Student: The target is a DUF6883 domain-containing protein from Cytophagales: MPGRENAIVEDSKIAGYLLNLQHPDGRSKAGFFLRAGFGLGQAEEFRELLLRQAMWHQVSKTEQTKFGTKYIIDGIVETPHHFSFNLRTVWMLGADSEQPKLVTAYPLTP

The starting nanobody, numbered sequentially, is: EVQLVESGGGLVQAGGSLRLSCAASGSISGIIMMGWYRQAPGKQRVVVASITSSGRTEYSNSVKGRFTISRDNAKNTVYLQMNSLKPEDTAVYYCWLAKSSNKQYWGQGTQVTVSS

The two are predicted to dock like this:
Amino acid sequence: MPGRENAIVEDSKIAGYLLNLQHPDGRSKAGFFLRAGFGLGQAEEFRELLLRQAMWHQVSKTEQTKFGTKYIIDGIVETPHHFSFNLRTVWMLGADSEQPKLVTAYPLTP
Amino acid sequence: EVQLVESGGGLVQAGGSLRLSCAASGSISGIIMMGWYRQAPGKQRVVVASITSSGRTEYSNSVKGRFTISRDNAKNTVYLQMNSLKPEDTAVYYCWLAKSSNKQYWGQGTQVTVSS
């Protein structure tokens, strides 16, 4: 992923979406991440996990859009509770940007 | 602003060792991760090793077992102990860190040259 060393995870994406049990589109993801050990008190650890995903894992799939390129990065993550799951992260690199931004994250197991 | 200052690079024979240091100064609160990247001539910059504030380490496959990243939290300094050096380790090594504020910072790089 171009610019992976400069990847951004916005605070609103963490607290307002992925760890927000009240978000209409994100609450099932937030429920999973809470069970995996990531509540709002672990937001820094969650950001670290997402940045490590962007830093160390290879791109699994690329999707072109009119706003830029989506990069899909899949990788196994280990939680503080000694289990692991396959995490998908989706990143957007805008046509005029050198910094991919996190769009979403979710487990790959149903 | 954060300033990163690397040291410890140089010329070494194959099989030798070097220890890189990187001291962070300035606005150093909220550091969540530090690491080392390298750029060989004519190649893209690639990650070598990382260490989190909790001490979790990761290494590229090409350096596992030979390189060790460590951190001195009191000095805000990260180290890369490079053992069993090979000519393919020749590169400019860059210190890197990420803060919880979505800011990333880079050192200016230190040259490591491994001769056969």
């Amino acid at each position: 992923m171009p610019g992976r060393e400069n990847a951004i995870v916005e605070d609103s994406k963490i607290a307002g979406y992925l760890l927000n049990l009240q978000h209409p589109d994100g609450r099932s993801k937030a429920g999973f991440f809470l069970r995996a050990g990531f509540g709002l008190g672990q937001a820094e650890e969650f950001r670290e996990l997402l940045l490590r995903q962007a830093m160390w894992h290879q791109v699994s799939k690329t999707e072109q859009t009119k706003f830029g390129t989506k990069y899909i990065i899949d990788g196994i993550v280990e939680t503080p509770h000694h289990f692991s799951f396959n995490l998908r992260t989706v990143w957007m690199l805008g046509a005029d940007s050198e910094q991919p931004k996190l769009v979403t994250a979710y487990p790959l197991t149903p | 602003e954060v300033q990163l200052v690397e040291s410890g690079g140089g010329l070494v024979q194959a099989g030798g060792s070097l220890r890189l240091s990187c001291a962070a100064s300035g606005s150093i609160s909220g550091i969540i991760m530090m690491g080392w990247y390298r750029q060989a001539p004519g190649k893209q910059r690639v990650v070598v090793a990382s260490i989190t504030s909790s001490g979790r380490t990761e290494y590229s496959n090409s350096v596992k077992g030979r390189f060790t990243i460590s951190r001195d939290n009191a000095k805000n300094t990260v180290y890369l102990q490079m053992n069993s050096l090979k000519p393919e380790d020749t590169a400019v090594y860059y210190c890197w860190l990420a803060k919880s504020s979505n800011k990333q910072y880079w050192g200016q790089g230190t040259q490591v040259t491994v001769s056969s």

Tutor: Every structure and binding outcome here is predicted from modeled complexes, not measured.

Student: What would you expect I32D with T52K to do to binding?

Tutor: Probably weaken it greatly. In the starting design, our first reference, Ile32 in CDR1 rests against target Glu44 and Arg47, and Thr52 in CDR2 against target Glu48. Both become charged, but the variant has no reliable pose to show which matters.

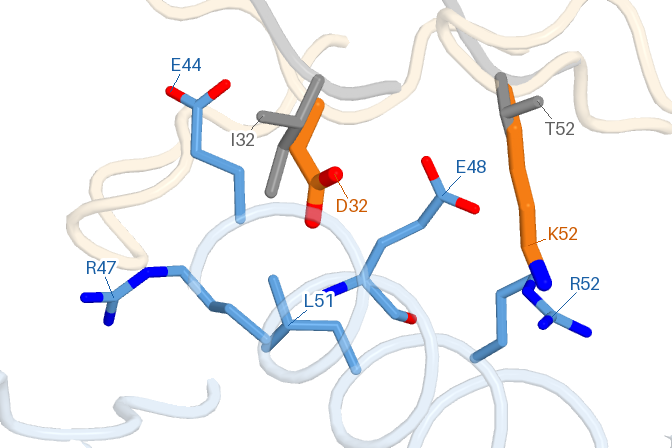
I32D and T52K overlaid on the reference pose, with old side chains gray, new ones orange, and target residues, including Glu44, Arg47 and Glu48, blue. These views use one predicted model apiece and draw its polar contacts as dashes; the text follows the consensus of the predictions, so the two can differ.

Student: Do I32K, S53R and N102Q tend to improve or spoil binding?

Tutor: They are predicted to spoil it badly. In the reference, CDR2's Ser53 grazes target Glu48, while CDR3's Asn102 touches target Ile8 and hydrogen-bonds to Arg47 and the Val9 backbone. The variant cannot be placed reliably, so the cause is unclear.

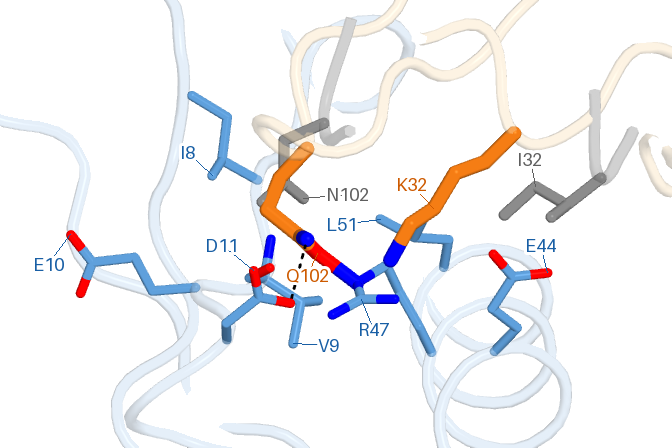
N102Q and I32K near target Ile8, Val9, Glu44 and Arg47.

Student: Rate T52H with S100N as positive, negative or null for affinity.

Tutor: Strongly negative, by prediction. Ser100 in CDR3 hydrogen-bonds to target Glu44 and, through its backbone, Arg47. Larger side chains may crowd this helix, though the new contacts are uncertain.

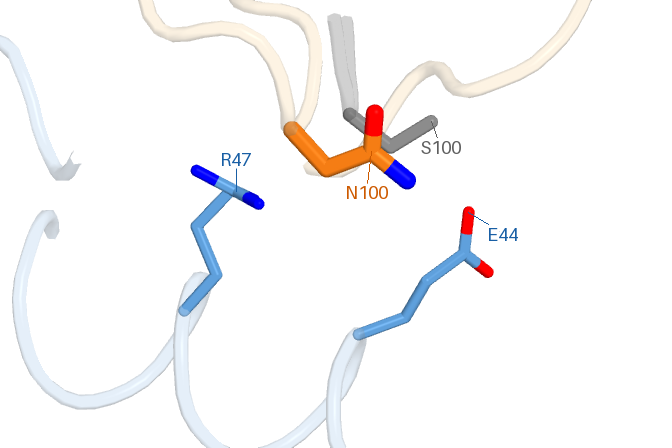
S100N overlaid on the reference pose beside target Glu44 and Arg47.

Student: What do S53R and R56F do to the strength of the complex?

Tutor: They strengthen it greatly in the model, making this the reference. In CDR2, Arg53 gains a salt bridge to target Glu44. Binder Phe56 lies against target Arg52 and Glu78, giving up a salt bridge to Glu78 but removing a positive charge beside Arg52. Either substitution could outweigh the lost contacts, which include binder Ser100's with target Glu44.

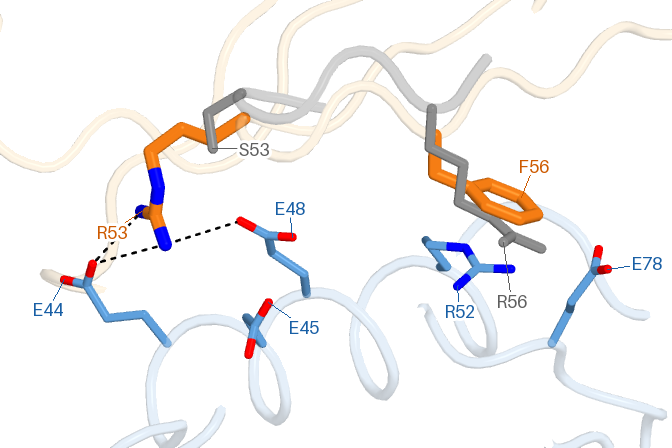
R56F and S53R near target Glu44, Arg52 and Glu78.

Student: True or false: the R53H, F56G, Y59R variant binds less tightly than the reference.

Tutor: True, predicted binding is far weaker, with no dependable pose. In CDR2, histidine probably cannot keep the bridge to target Glu44, and glycine has no side chain to cover target Arg52 and Glu78. Binder Tyr59 has only a glancing contact with target Trp56 to lose.

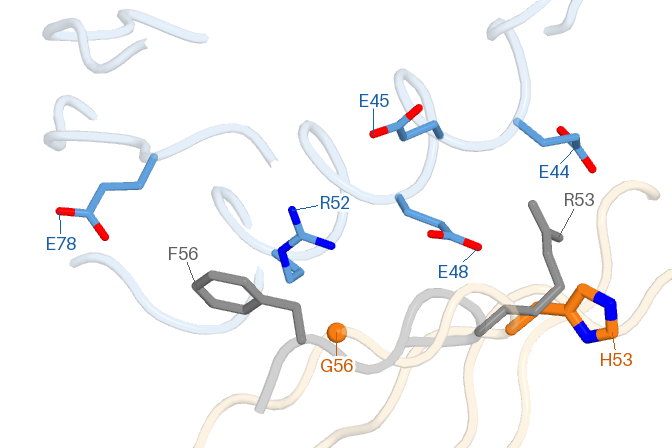
F56G and R53H near target Glu44, Arg52 and Glu78.

Student: True or false: I32F, M33Y and S50T would boost affinity.

Tutor: False; computed affinity falls sharply. In CDR1, Phe32 adds contact with target Glu48, while Tyr33 loses methionine's contact with target Met55. Thr50 in CDR2 keeps serine's hydrogen bond to target Trp56. The rings may fit the helix poorly, but these modest contact changes hardly explain the size of the drop.

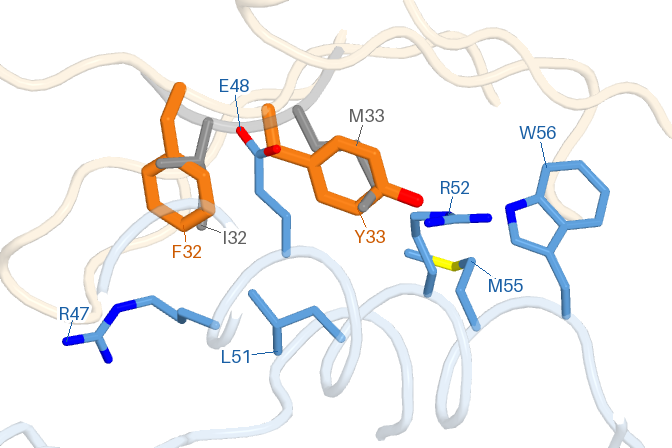
I32F and M33Y near target Glu48, Leu51 and Met55.

Student: What would you expect from E58D alone?

Tutor: Stronger predicted binding, and it becomes the reference. Asp58 in CDR2 keeps glutamate's salt bridge to target Arg52 and its contact with Trp56. Binder Thr52 gains a hydrogen bond to target Glu48, and binder Phe56 reaches target Pro80. The shorter acid may let the loop settle closer.

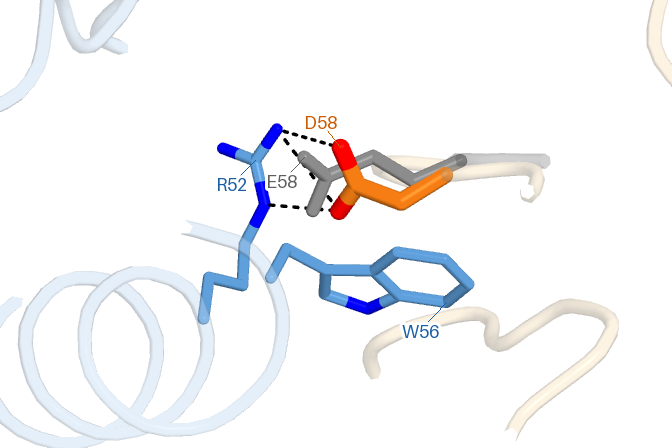
E58D beside target Arg52 and Trp56.

Student: Does Y59F improve or spoil binding?

Tutor: Neither, it seems from the prediction, so the reference keeps Tyr59. Either ring at this CDR2 position only brushes target Trp56, suggesting the hydroxyl contributes little.

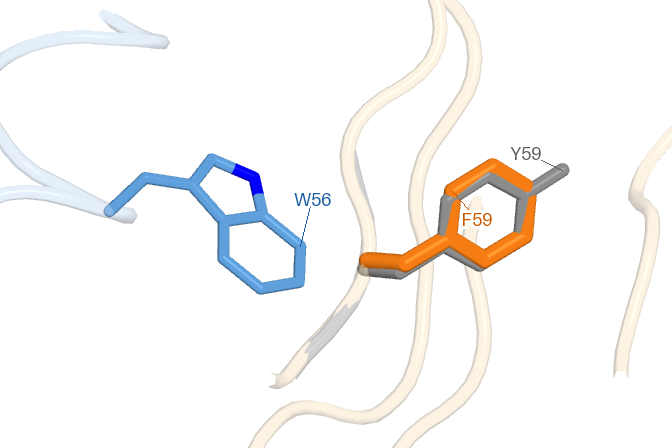
Y59F beside target Trp56.

Student: How do you rate F56R, K99L and Q104R for affinity?

Tutor: Null, by prediction, so the reference stands. Binder Arg56 regains its bridge to target Glu78, along with the like charge near Arg52. In CDR3, Arg104 keeps glutamine's contact with target Asn6 and adds hydrogen bonds to the Glu5 and Ala7 backbone, while neither Lys99 nor Leu99 makes steady contact. Binder Trp96 loses its bond to the target Glu5 backbone, perhaps offsetting the gains.

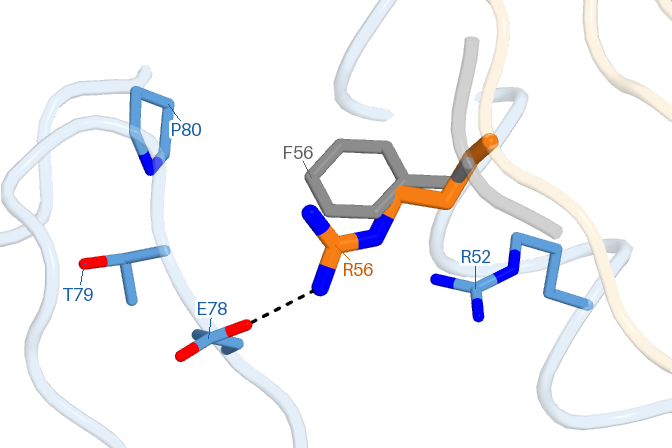
F56R near target Arg52, Glu78 and Pro80.

Student: What do F56R, W96Y and Q104R do to the complex?

Tutor: They strengthen it in the model, and all three enter the reference. Binder Arg56 bridges to target Glu78 and bonds to the Thr79 backbone, while binder Arg104 again bonds to the target's Glu5 and Ala7 backbone. Tyr96 in CDR3 keeps tryptophan's hydrogen bond to target Glu5 and contact with Met55, and also nestles against Glu5. Tyrosine may suit Arg104 better, but the previous variant also differs at position 99.

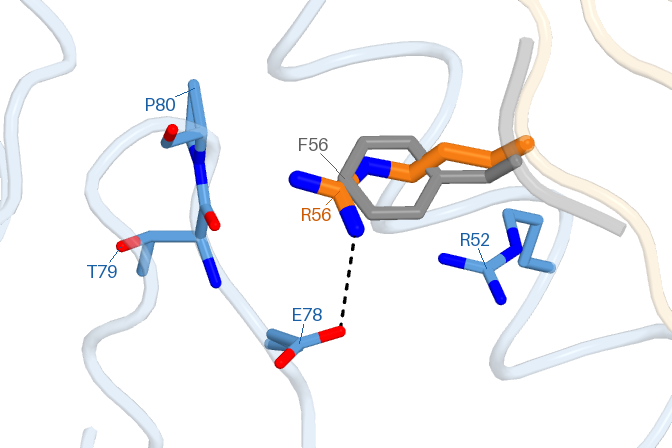
F56R near target Arg52, Glu78 and Thr79.

Student: True or false: the T52H, R56E variant binds less tightly than the reference.

Tutor: True, much less tightly by prediction, and no trustworthy pose emerges. Histidine may disrupt binder Thr52's hydrogen bond to target Glu48, and binder Glu56 would face target Glu78 with a like charge, replacing a salt bridge.

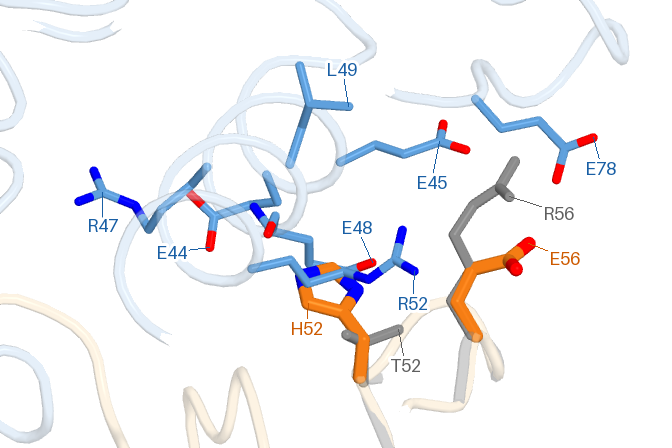
R56E and T52H overlaid on the reference pose near target Glu48, Arg52 and Glu78.

Student: True or false: D58E with Y96W would raise affinity.

Tutor: False; expected affinity goes down. Binder Glu58 still pairs with target Arg52, but binder Trp96 holds only target Met55, losing Glu5. That loss may contribute, as may the longer acid, given the earlier E58D result.

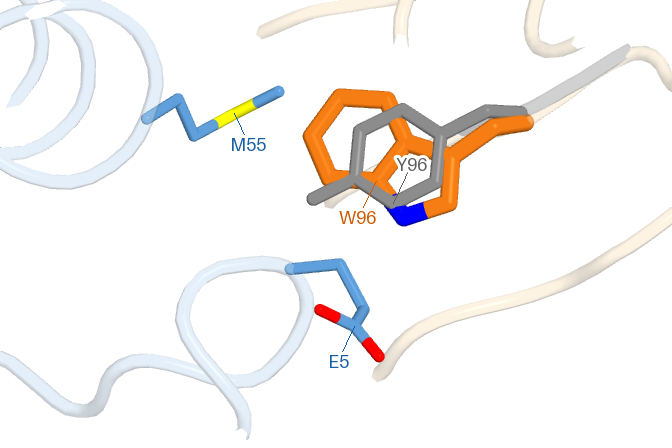
Y96W beside target Glu5 and Met55.

Student: What would you expect of I32Y with Y59D?

Tutor: Much weaker predicted binding. Binder Tyr32 loses isoleucine's contact with target Arg47, and neighboring binder Met33 loses target Leu51 and Arg52, suggesting the ring displaces CDR1. Binder Asp59, like tyrosine, scarcely meets target Trp56, though its charge could still matter.

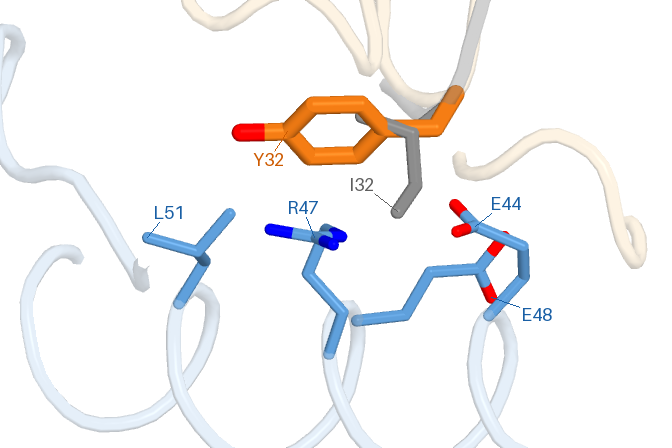
I32Y near target Arg47, Glu48 and Leu51.

Student: Do T52N and S100T improve or spoil binding?

Tutor: They spoil it in the model. Binder Asn52 still bonds to target Glu48 but loses contact with target Arg52. Binder Thr100 touches target Glu44 without serine's hydrogen bonds to Glu44 and Arg47. Binder Ser54 also loses its bonds to target Glu48, and a regained bridge from binder Arg53 to target Glu44 apparently cannot compensate.

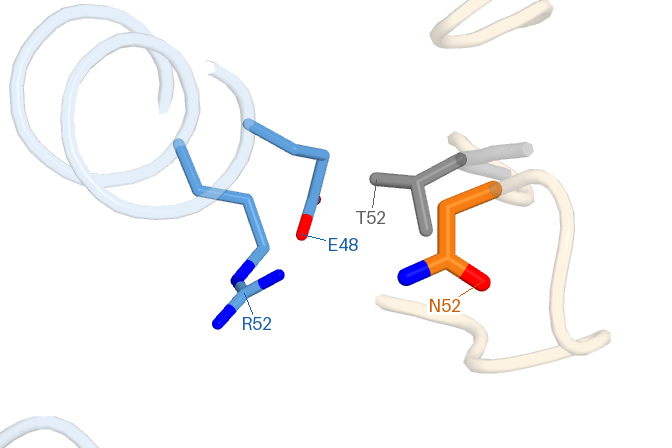
T52N beside target Glu48 and Arg52.

Student: Rate R56Q, D58E and Y96F for affinity.

Tutor: Strongly negative, as computed. Binder Gln56 hydrogen-bonds to target Arg52 but gives up Glu78 and Thr79, while binder Glu58 keeps aspartate's contacts. Binder Phe96 retains target Met55 but loses Glu5, having no hydroxyl to offer its backbone. These losses plausibly add up.

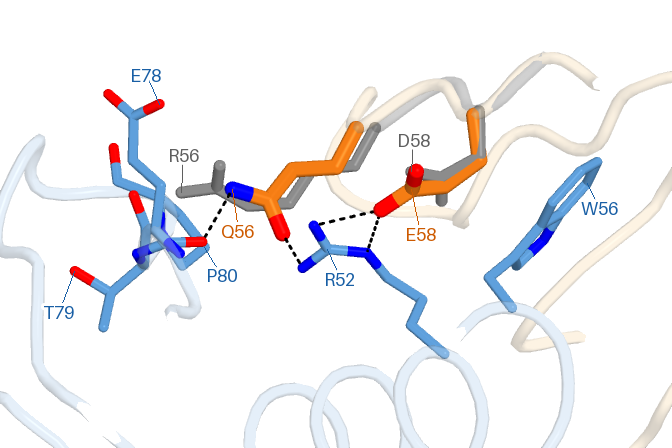
R56Q and D58E near target Arg52, Trp56 and Glu78.

Student: What do I32S, S50F and R104F do to the complex?

Tutor: They are predicted to weaken it severely, leaving its pose uncertain. Serine offers less surface to target Arg47, Glu48 and Leu51. Phenylalanine side chains cannot reproduce the hydrogen bonds from binder Ser50 to target Trp56, or from binder Arg104 to the target backbone.

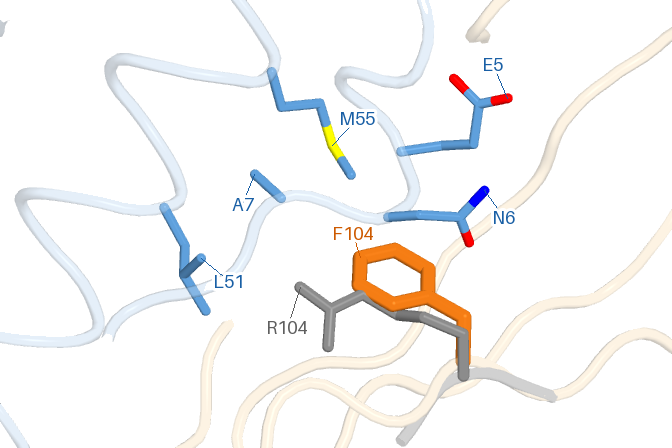
R104F overlaid on the reference pose near target Glu5, Asn6 and Ala7.

Student: Which design comes out best overall?

Tutor: The one carrying S53R, E58D, W96Y and Q104R, with Arg56 restored. Its interface is confidently modeled, and its predicted binding is far better than the starting design's: EVQLVESGGGLVQAGGSLRLSCAASGSISGIIMMGWYRQAPGKQRVVVASITRSGRTDYSNSVKGRFTISRDNAKNTVYLQMNSLKPEDTAVYYCYLAKSSNKRYWGQGTQVTVSS

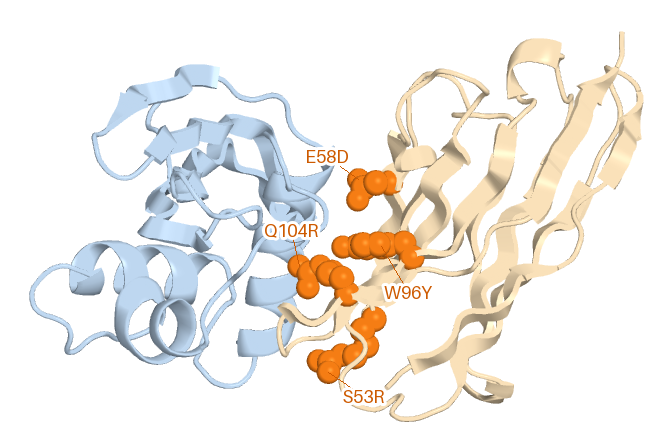
The final complex, with the target pale blue, the binder pale orange, and side chains that differ from the start as orange spheres.

Student: What does this target want from a binder?

Tutor: Along the target helix from Glu44 to Trp56, the predictions favor nonaromatic hydrophobic binder residues, Ile32 and Met33, with small hydrogen-bonding ones: Ser50, Thr52, Ser54 and Ser100. They also favor complementary charges: binder Arg53 near target Glu44, and binder Asp58 against target Arg52, the only gain isolated by a single substitution. Binder position 56 accepts arginine or phenylalanine, both of which reach target Glu78. The target backbone from Glu5 to Val9 suits hydrogen-bonding side chains, here binder Tyr96, Asn102 and Arg104.

The predictions disfavor variants that replace binder Ile32, enlarge the small polar residues, put an acid at position 56, or remove the donors at 96 and 104. Those substitutions all come in combinations, so their individual costs remain inferences.